Side-chain edits in a minibinder for the Seizure 6-like protein CUB domain

The target was a CUB domain of human Seizure 6-like protein, and the site covered several beta strands and their neighboring loops.

Target sequence: CGGELSAVAGVVLSPNWPEPYVEGEDCIWKIHVGEEKRIFLDIQFLNLSNSDILTIYDGDEVMPHILGQYLGNSGPQKLYSSTPDLTIQFHSDPAGLIFGKGQGFIMNYIEV

Starting 64-residue minibinder: SSEEDHERDARQNEREIRAAKRMIRKYKRMGGSPKARMKVRIFQAALRALLLIRRLNRAARAAQ

Computed backbone of the complex, before any changes:
């Protein structure tokens, strides 16, 4: 799971999609667009277990500028980067079986 | 190479489109329960996003 994305548009889907994700995932997606461009991220569906977390960073690193951080069922979100790079991190708790399984997420980005 | 990257991404996008269509058919067959209807809506949204992304990337390549 995870990877580098540099197309003008793309989709980021939860691991194991279209099936629900499993426990113990650690995924990082990095999105890079043109230097004078920015990234519009549309989180269309987001259903996570309460012990699992999706974090969106503004930039090429998993620090220090967080655009959003979501646990549980947070619903749709629309985010804009302030840089030509965006980092998406998904972590599912290895011990998350107690809280039930989240159904995952669907998001797309567009260079703007 | 950048061309190999585009081809890989396009193949992945096509697999995802097929999977979304398969899931829509699956949950439509399960009748009209609230859960099944919600699954249909979720995968229809995924399909729309996947088709949009395909269209945008094809247009960008055609403009180069």
């Amino acid at each position: 799971c995870g990877g580098e994305l540099s197309a003008v548009a793309g989709v980021v889907l939860s691991p194991n999609w279209p099936e629900p994700y499993v426990e113990g995932e650690d995924c990082i997606w990095k999105i890079h667009v043109g230097e004078e461009k920015r990234i519009f991220l549309d989180i269309q569906f987001l259903n996570l277990s309460n012990s699992d977390i999706l974090t969106i960073y503004d930039g090429d690193e998993v620090m220090p500028h967080i655009l959003g951080q979501y646990l549980g069922n947070s619903g749709p979100q629309k985010l804009y980067s302030s840089t030509p790079d965006l980092t998406i991190q998904f972590h599912s708790d290895p011990a998350g079986l107690i809280f039930g399984k989240g159904q995952g997420f669907i998001m797309n980005y567009i260079e703007v | 190479s950048s061309e190999e990257d585009h081809e890989r991404d396009a193949r992945q996008n096509e697999r995802e489109i097929r999977a979304a269509k398969r899931m829509i058919r699956k949950y439509k067959r399960m009748g009209g329960s609230p859960k099944a209807r919600m699954k249909v809506r979720i995968f229809q949204a995924a399909l729309r996003a996947l088709l949009l992304i395909r269209r945008l990337n094809r247009a960008a390549r055609a403009a180069q």

The binder's first helix lay against target L13, W17 and P18. Its second ran from target F45 and Q103 across I106 and V11 to V8 and A9. All structures and outcomes here came from computational prediction and assessment of the interface, not from measurement. Each trial edited the best binder so far, called the parent sequence.

Trial 1 changed D to E at position 9 and E to R at position 16, and this binder was predicted to outperform the parent sequence. Binder D9 had no steady contact, whereas the longer E9 reached target L5. Binder R16 rested on target L13 and W17, as the glutamate had, and binder H6 picked up target S6 and A7. Neither edit could be credited alone, and both were carried forward.

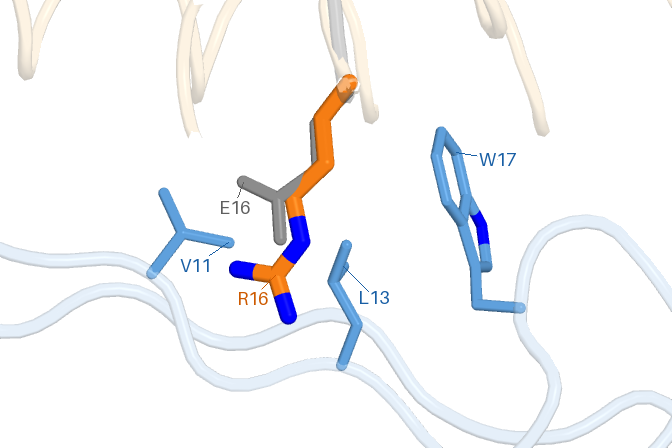
E to R at position 16, with the old side chain gray, the new one orange, and target V11, L13 and W17 blue. Dashes in these pictures mark polar contacts in a single prediction; the text goes by what most predictions agree on, which may be fewer bonds.

In trial 2, A to Y at position 19 and A to F at position 20 made the binder stick far less tightly in the prediction. Both alanines had touched target W17. The phenylalanine still did, but the tyrosine met target P18 instead, and binder R16 and M23 lost target W17 and P18, respectively. The added rings probably crowded a closely fitting loop.

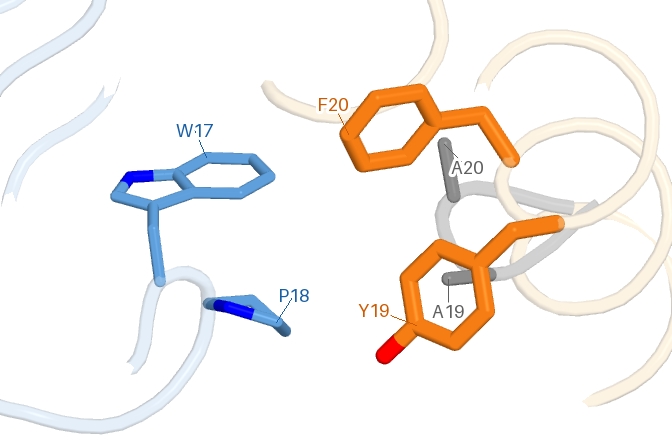
A to Y at position 19 and A to F at position 20, beside target W17 and P18.

In trial 3, K to A at position 39 and L to I at position 56 produced predicted binding roughly equivalent to the parent sequence's. The lysine's hydrogen bond to target Q103 disappeared, suggesting it was dispensable, while isoleucine covered target A9 and I110 as leucine had. Edits that tied or lost were not carried forward.

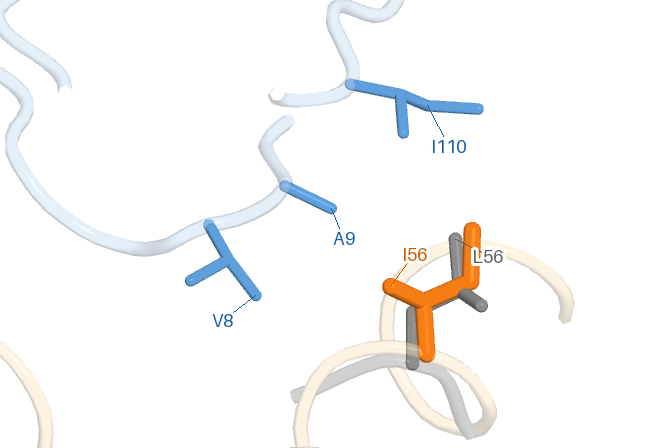
L to I at position 56, near target V8, A9 and I110.

Trial 4 examined I to D at position 53, and the computed result was near parity with the parent sequence. Isoleucine had covered target A9, G10, V11 and N108. Aspartate kept target G10 and V11 and hydrogen-bonded to the G10 backbone, which may have offset the lost nonpolar contact.

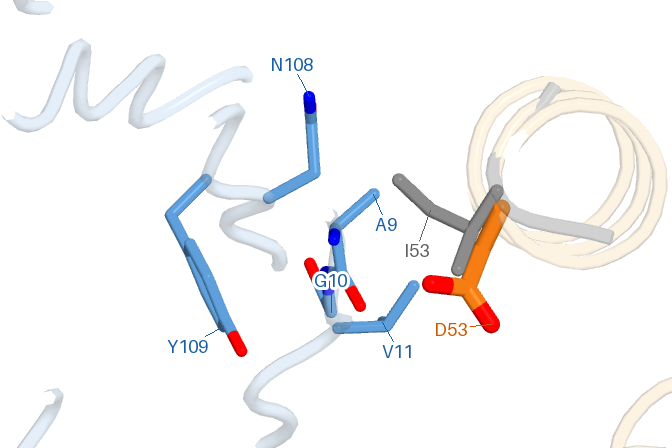
I to D at position 53, near target A9, G10, V11 and N108.

With I to M at position 42 and N to E at position 57 in trial 5, predicted engagement of the target waned. Methionine preserved the contact with target F45. Asparagine had nestled against target A9 and hydrogen-bonded to its backbone, but glutamate only grazed target A7 and A9. A poorer fit there plausibly contributed, although binder H6 and E9 also lost their contacts.

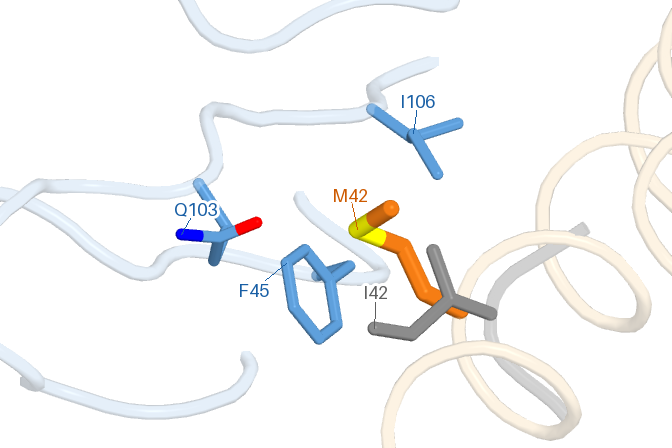
I to M at position 42, beside target F45, Q103 and I106.

Trial 6 looked at K to A at position 39 with N to R at position 57, and the predicted call was reduced binding. The bond to target Q103 was lost again. Arginine kept the hydrogen bond to the target A9 backbone but not asparagine's close packing. Since trial 3 had tolerated the alanine, position 57 was the likelier cause.

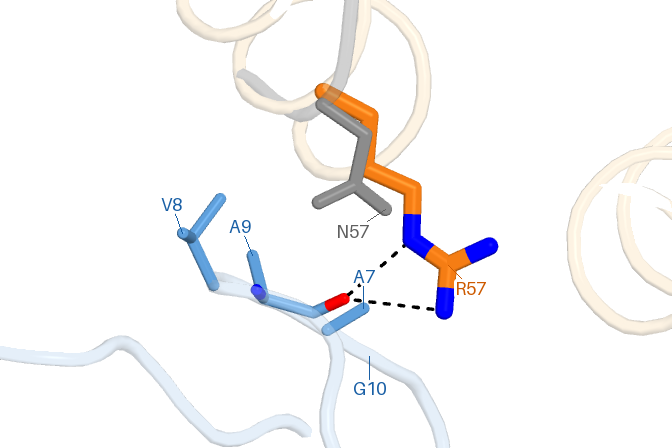
N to R at position 57, near target A7, V8 and A9.

The binder bearing H to E at position 6, in trial 7, was predicted to perform like the parent sequence. Histidine had hydrogen-bonded to target S6 and leaned on A7, whereas glutamate found no lasting partner. Binder E9 also left target L5, so these peripheral contacts appeared to count for little.

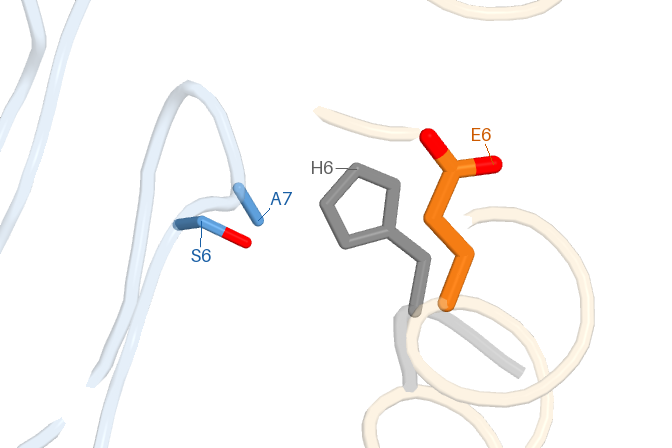
H to E at position 6, beside target S6 and A7.

In trial 8, N to Y at position 13 made the modelled binder stick less tightly. Asparagine had only brushed target V11, while tyrosine lay against it and hydrogen-bonded to its backbone. Binder H6 and E9 lost their contacts, but similar losses had been harmless in trial 7, so the contacts did not explain the decline.

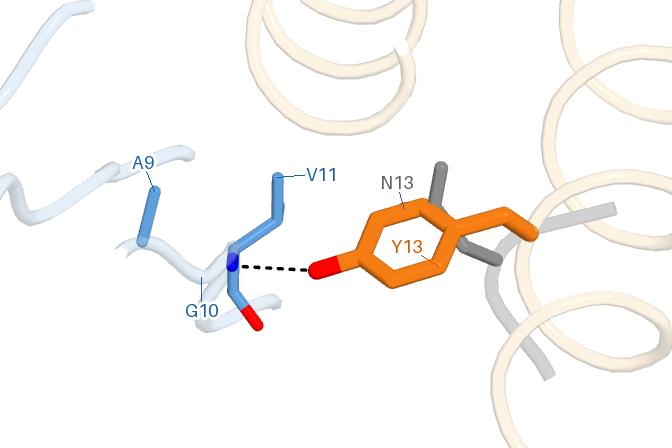
N to Y at position 13, near target A9, G10 and V11.

In trial 9, I to H at position 53 produced far looser predicted binding than the parent sequence showed. Histidine stayed on target A9, G10 and V11 and added a hydrogen bond to the A9 backbone, but lost target N108. Because aspartate had been tolerated, the bulky, rigid ring seemed a likelier problem than polarity.

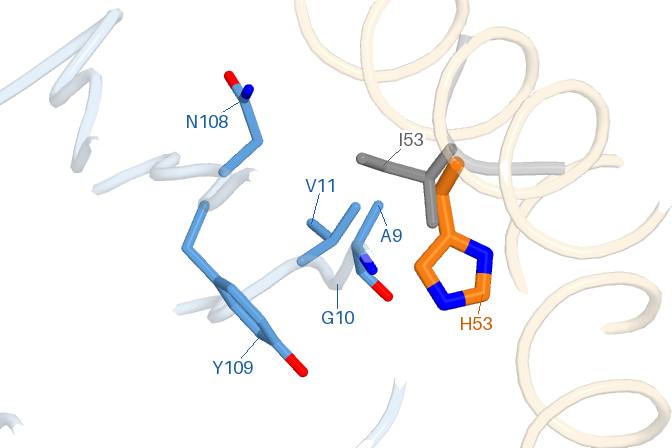
I to H at position 53, beside target A9, G10, V11 and N108.

Trial 10 examined A to V at position 46 with L to F at position 56, and the result was a large predicted loss. Valine kept target I106 and also reached W17, while phenylalanine kept target A9 but traded I110 for V8. Either enlargement might have disturbed the seating of the helix, and the trial could not separate them.

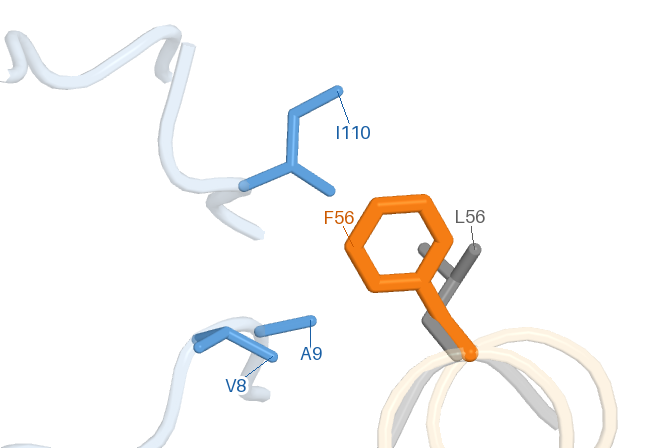
L to F at position 56, near target V8, A9 and I110.

With E to I at position 9 and N to V at position 57 in trial 11, computed engagement weakened. Isoleucine touched target A7 in place of L5. Valine, whose side chain cannot hydrogen-bond, scarcely reached target A9. Together with trials 5 and 6, this suggested that asparagine's compact amide suited position 57, although each replacement had a companion edit.

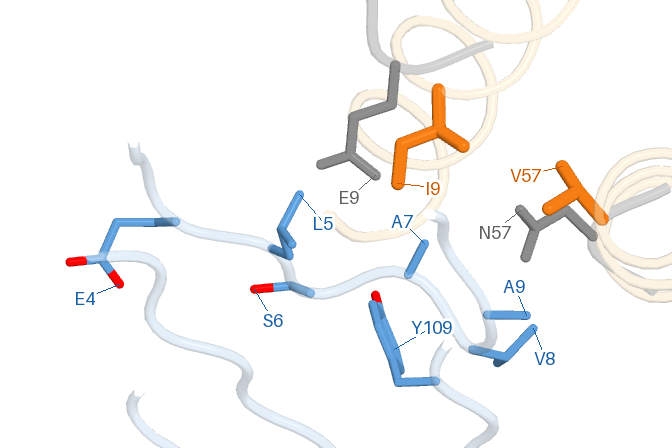
E to I at position 9 and N to V at position 57, near target L5, A7 and A9.

In trial 12, the binder bearing I to M at position 42 and I to V at position 53 was predicted to outperform the parent sequence. Methionine stayed on target F45, joined by binder M38. Valine kept target A9, G10 and V11 but released N108, which binder A49 now met. The smaller side chain may have let the helix settle against the strands, though neither edit was tested alone. Both were carried forward.

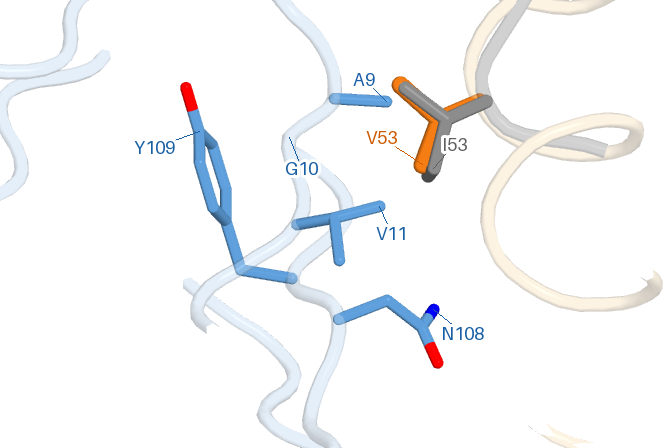
I to V at position 53, beside target A9, G10, V11 and N108.

Trial 13 looked at F to E at position 43 and A to H at position 49, and the predicted call was sharply reduced binding. Phenylalanine had covered target W17 and P18, but glutamate held only P18, and binder R16 and A19 also came away from target W17. Histidine hydrogen-bonded to target N108, where alanine had rested, and reached target Q44 and I106. Lost aromatic packing, added bulk or both could have been responsible.

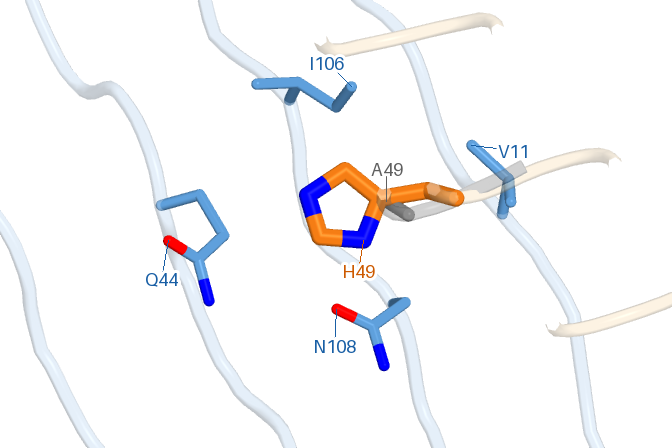
A to H at position 49, near target Q44, I106 and N108.

In trial 14, A to R at position 45 and L to R at position 52 left the modelled binder sticking much as before. Binder R45 lay along target Q44 and hydrogen-bonded to it, where alanine had hardly reached. Binder position 52 stayed marginal, skimming target I110 but no longer N108. The extra polar contact brought no evident net benefit.

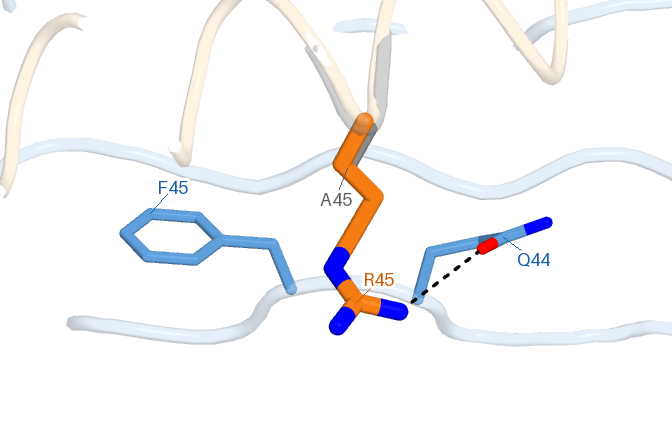
A to R at position 45, beside target Q44 and F45.

In trial 15, R to F at position 16 produced about the same predicted binding as the parent sequence. Phenylalanine covered target L13 and W17 as arginine had, although binder A19 and A20 lost touch with that tryptophan. An aromatic ring could apparently stand in for arginine's long side chain.

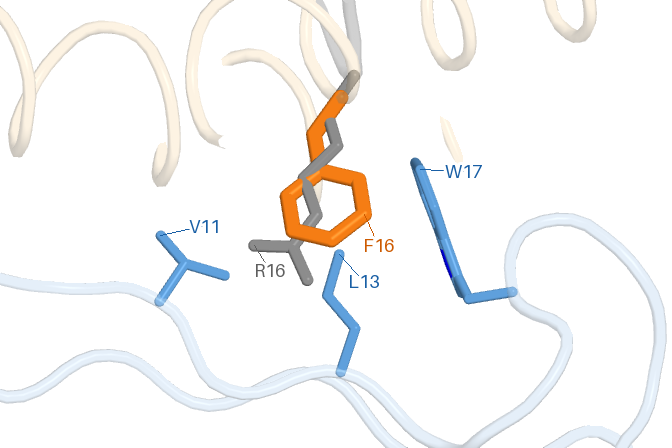
R to F at position 16, near target V11, L13 and W17.

Trial 16 examined H to Q at position 6 with L to A at position 50, and the computed result was approximate parity. Glutamine gave up histidine's contacts with target S6 and A7, and alanine only grazed target V11, on which leucine had rested. Neither original side chain seemed essential.

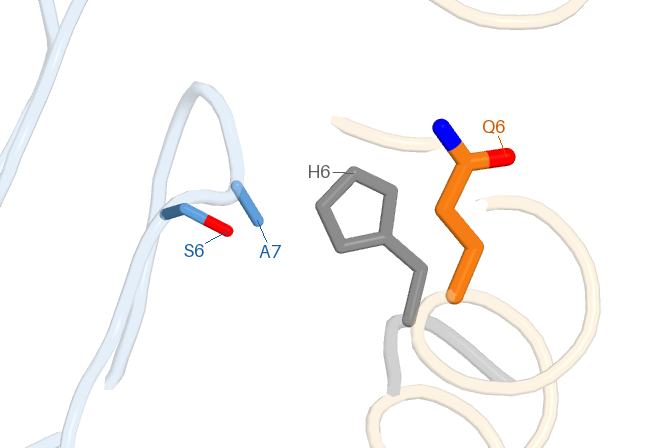
H to Q at position 6, beside target S6 and A7.

With A to I at position 45 in trial 17, predicted engagement of the target intensified. Alanine had scarcely met target Q44, whereas isoleucine pressed against both Q44 and I106. The branched hydrocarbon probably filled spare room beside target I106, a contact that arginine had not made in trial 14. This edit joined the parent sequence.

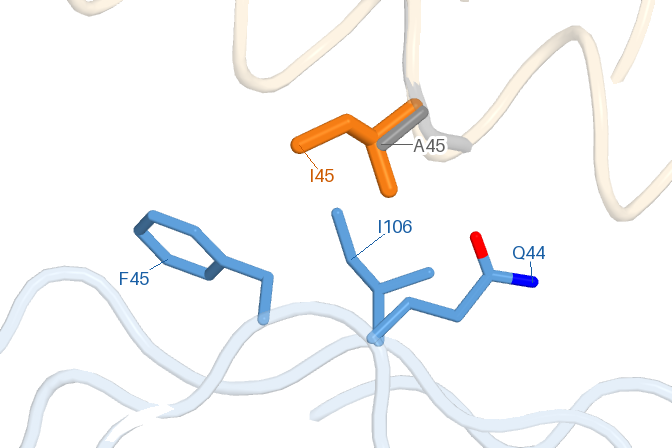
A to I at position 45, near target Q44, F45 and I106.

Trial 18 looked at R to L at position 16, and the predicted call was little change in binding. Leucine lost the hydrogen bond that arginine made to the target V11 backbone in this parent sequence, but still covered target L13 and W17. New bonds from binder E9 and N57 to the backbone of target A7 and V8, respectively, may have compensated.

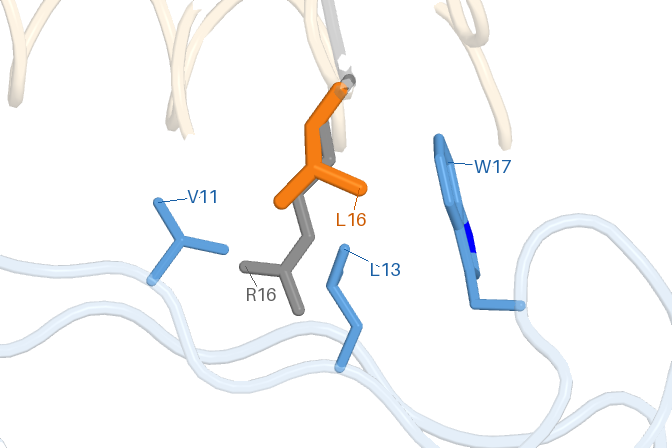
R to L at position 16, beside target V11, L13 and W17.

Trial 19 repeated H to E at position 6 in the updated parent sequence, and the two binders were predicted to perform alike. As in trial 7, contacts with target L5, S6 and A7 disappeared at no apparent cost.

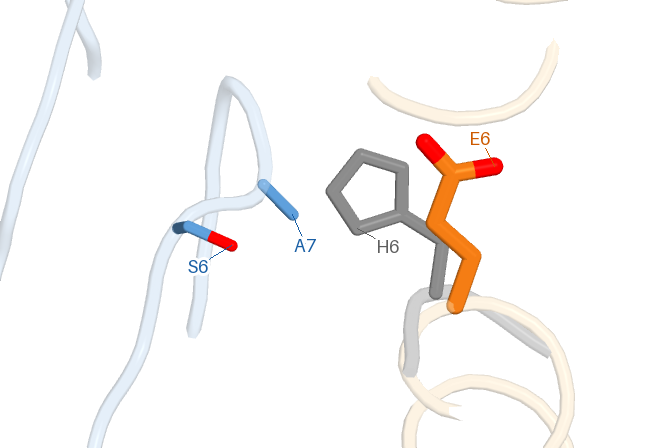
H to E at position 6, near target S6 and A7.

The best design overall came from trial 17 and carried E9, R16, M42, I45 and V53 in place of the starting residues. It was predicted to bind far better than the start, with a confidently modelled interface.

Final sequence: SSEEDHEREARQNERRIRAAKRMIRKYKRMGGSPKARMKVRMFQIALRALLLVRRLNRAARAAQ

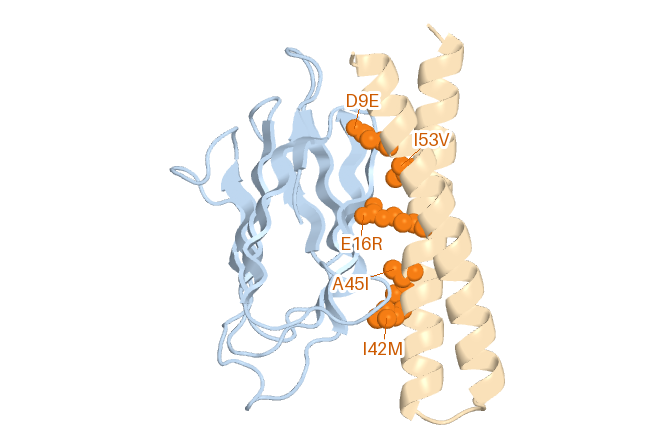
The whole final complex, with the target pale blue, the binder pale orange, and side chains that differ from the start as orange spheres.

Taken together, the predictions favored a closely fitting, mostly nonpolar face on the binder's second helix. The clearest single preference was isoleucine at position 45, against target Q44 and I106. Methionine at position 42, on target F45, and compact valine at position 53, over target A9 to V11, were favored as a pair. Paired edits also pointed toward keeping phenylalanine at position 43 against target W17 and P18, and asparagine at position 57 against the target A9 backbone. On the first helix, binder E9 and R16 were favored together, though leucine or phenylalanine at position 16 served about as well over target L13 and W17. Binder positions 6, 39 and 50 appeared forgiving.

The predictions mainly disfavored rings at binder positions 13 and 53 and, with the uncertainty of paired edits, added bulk at positions 19, 20, 46, 49 and 56. A new hydrogen bond was no guarantee of better predicted binding, and this target appeared to want side chains sized to the space available.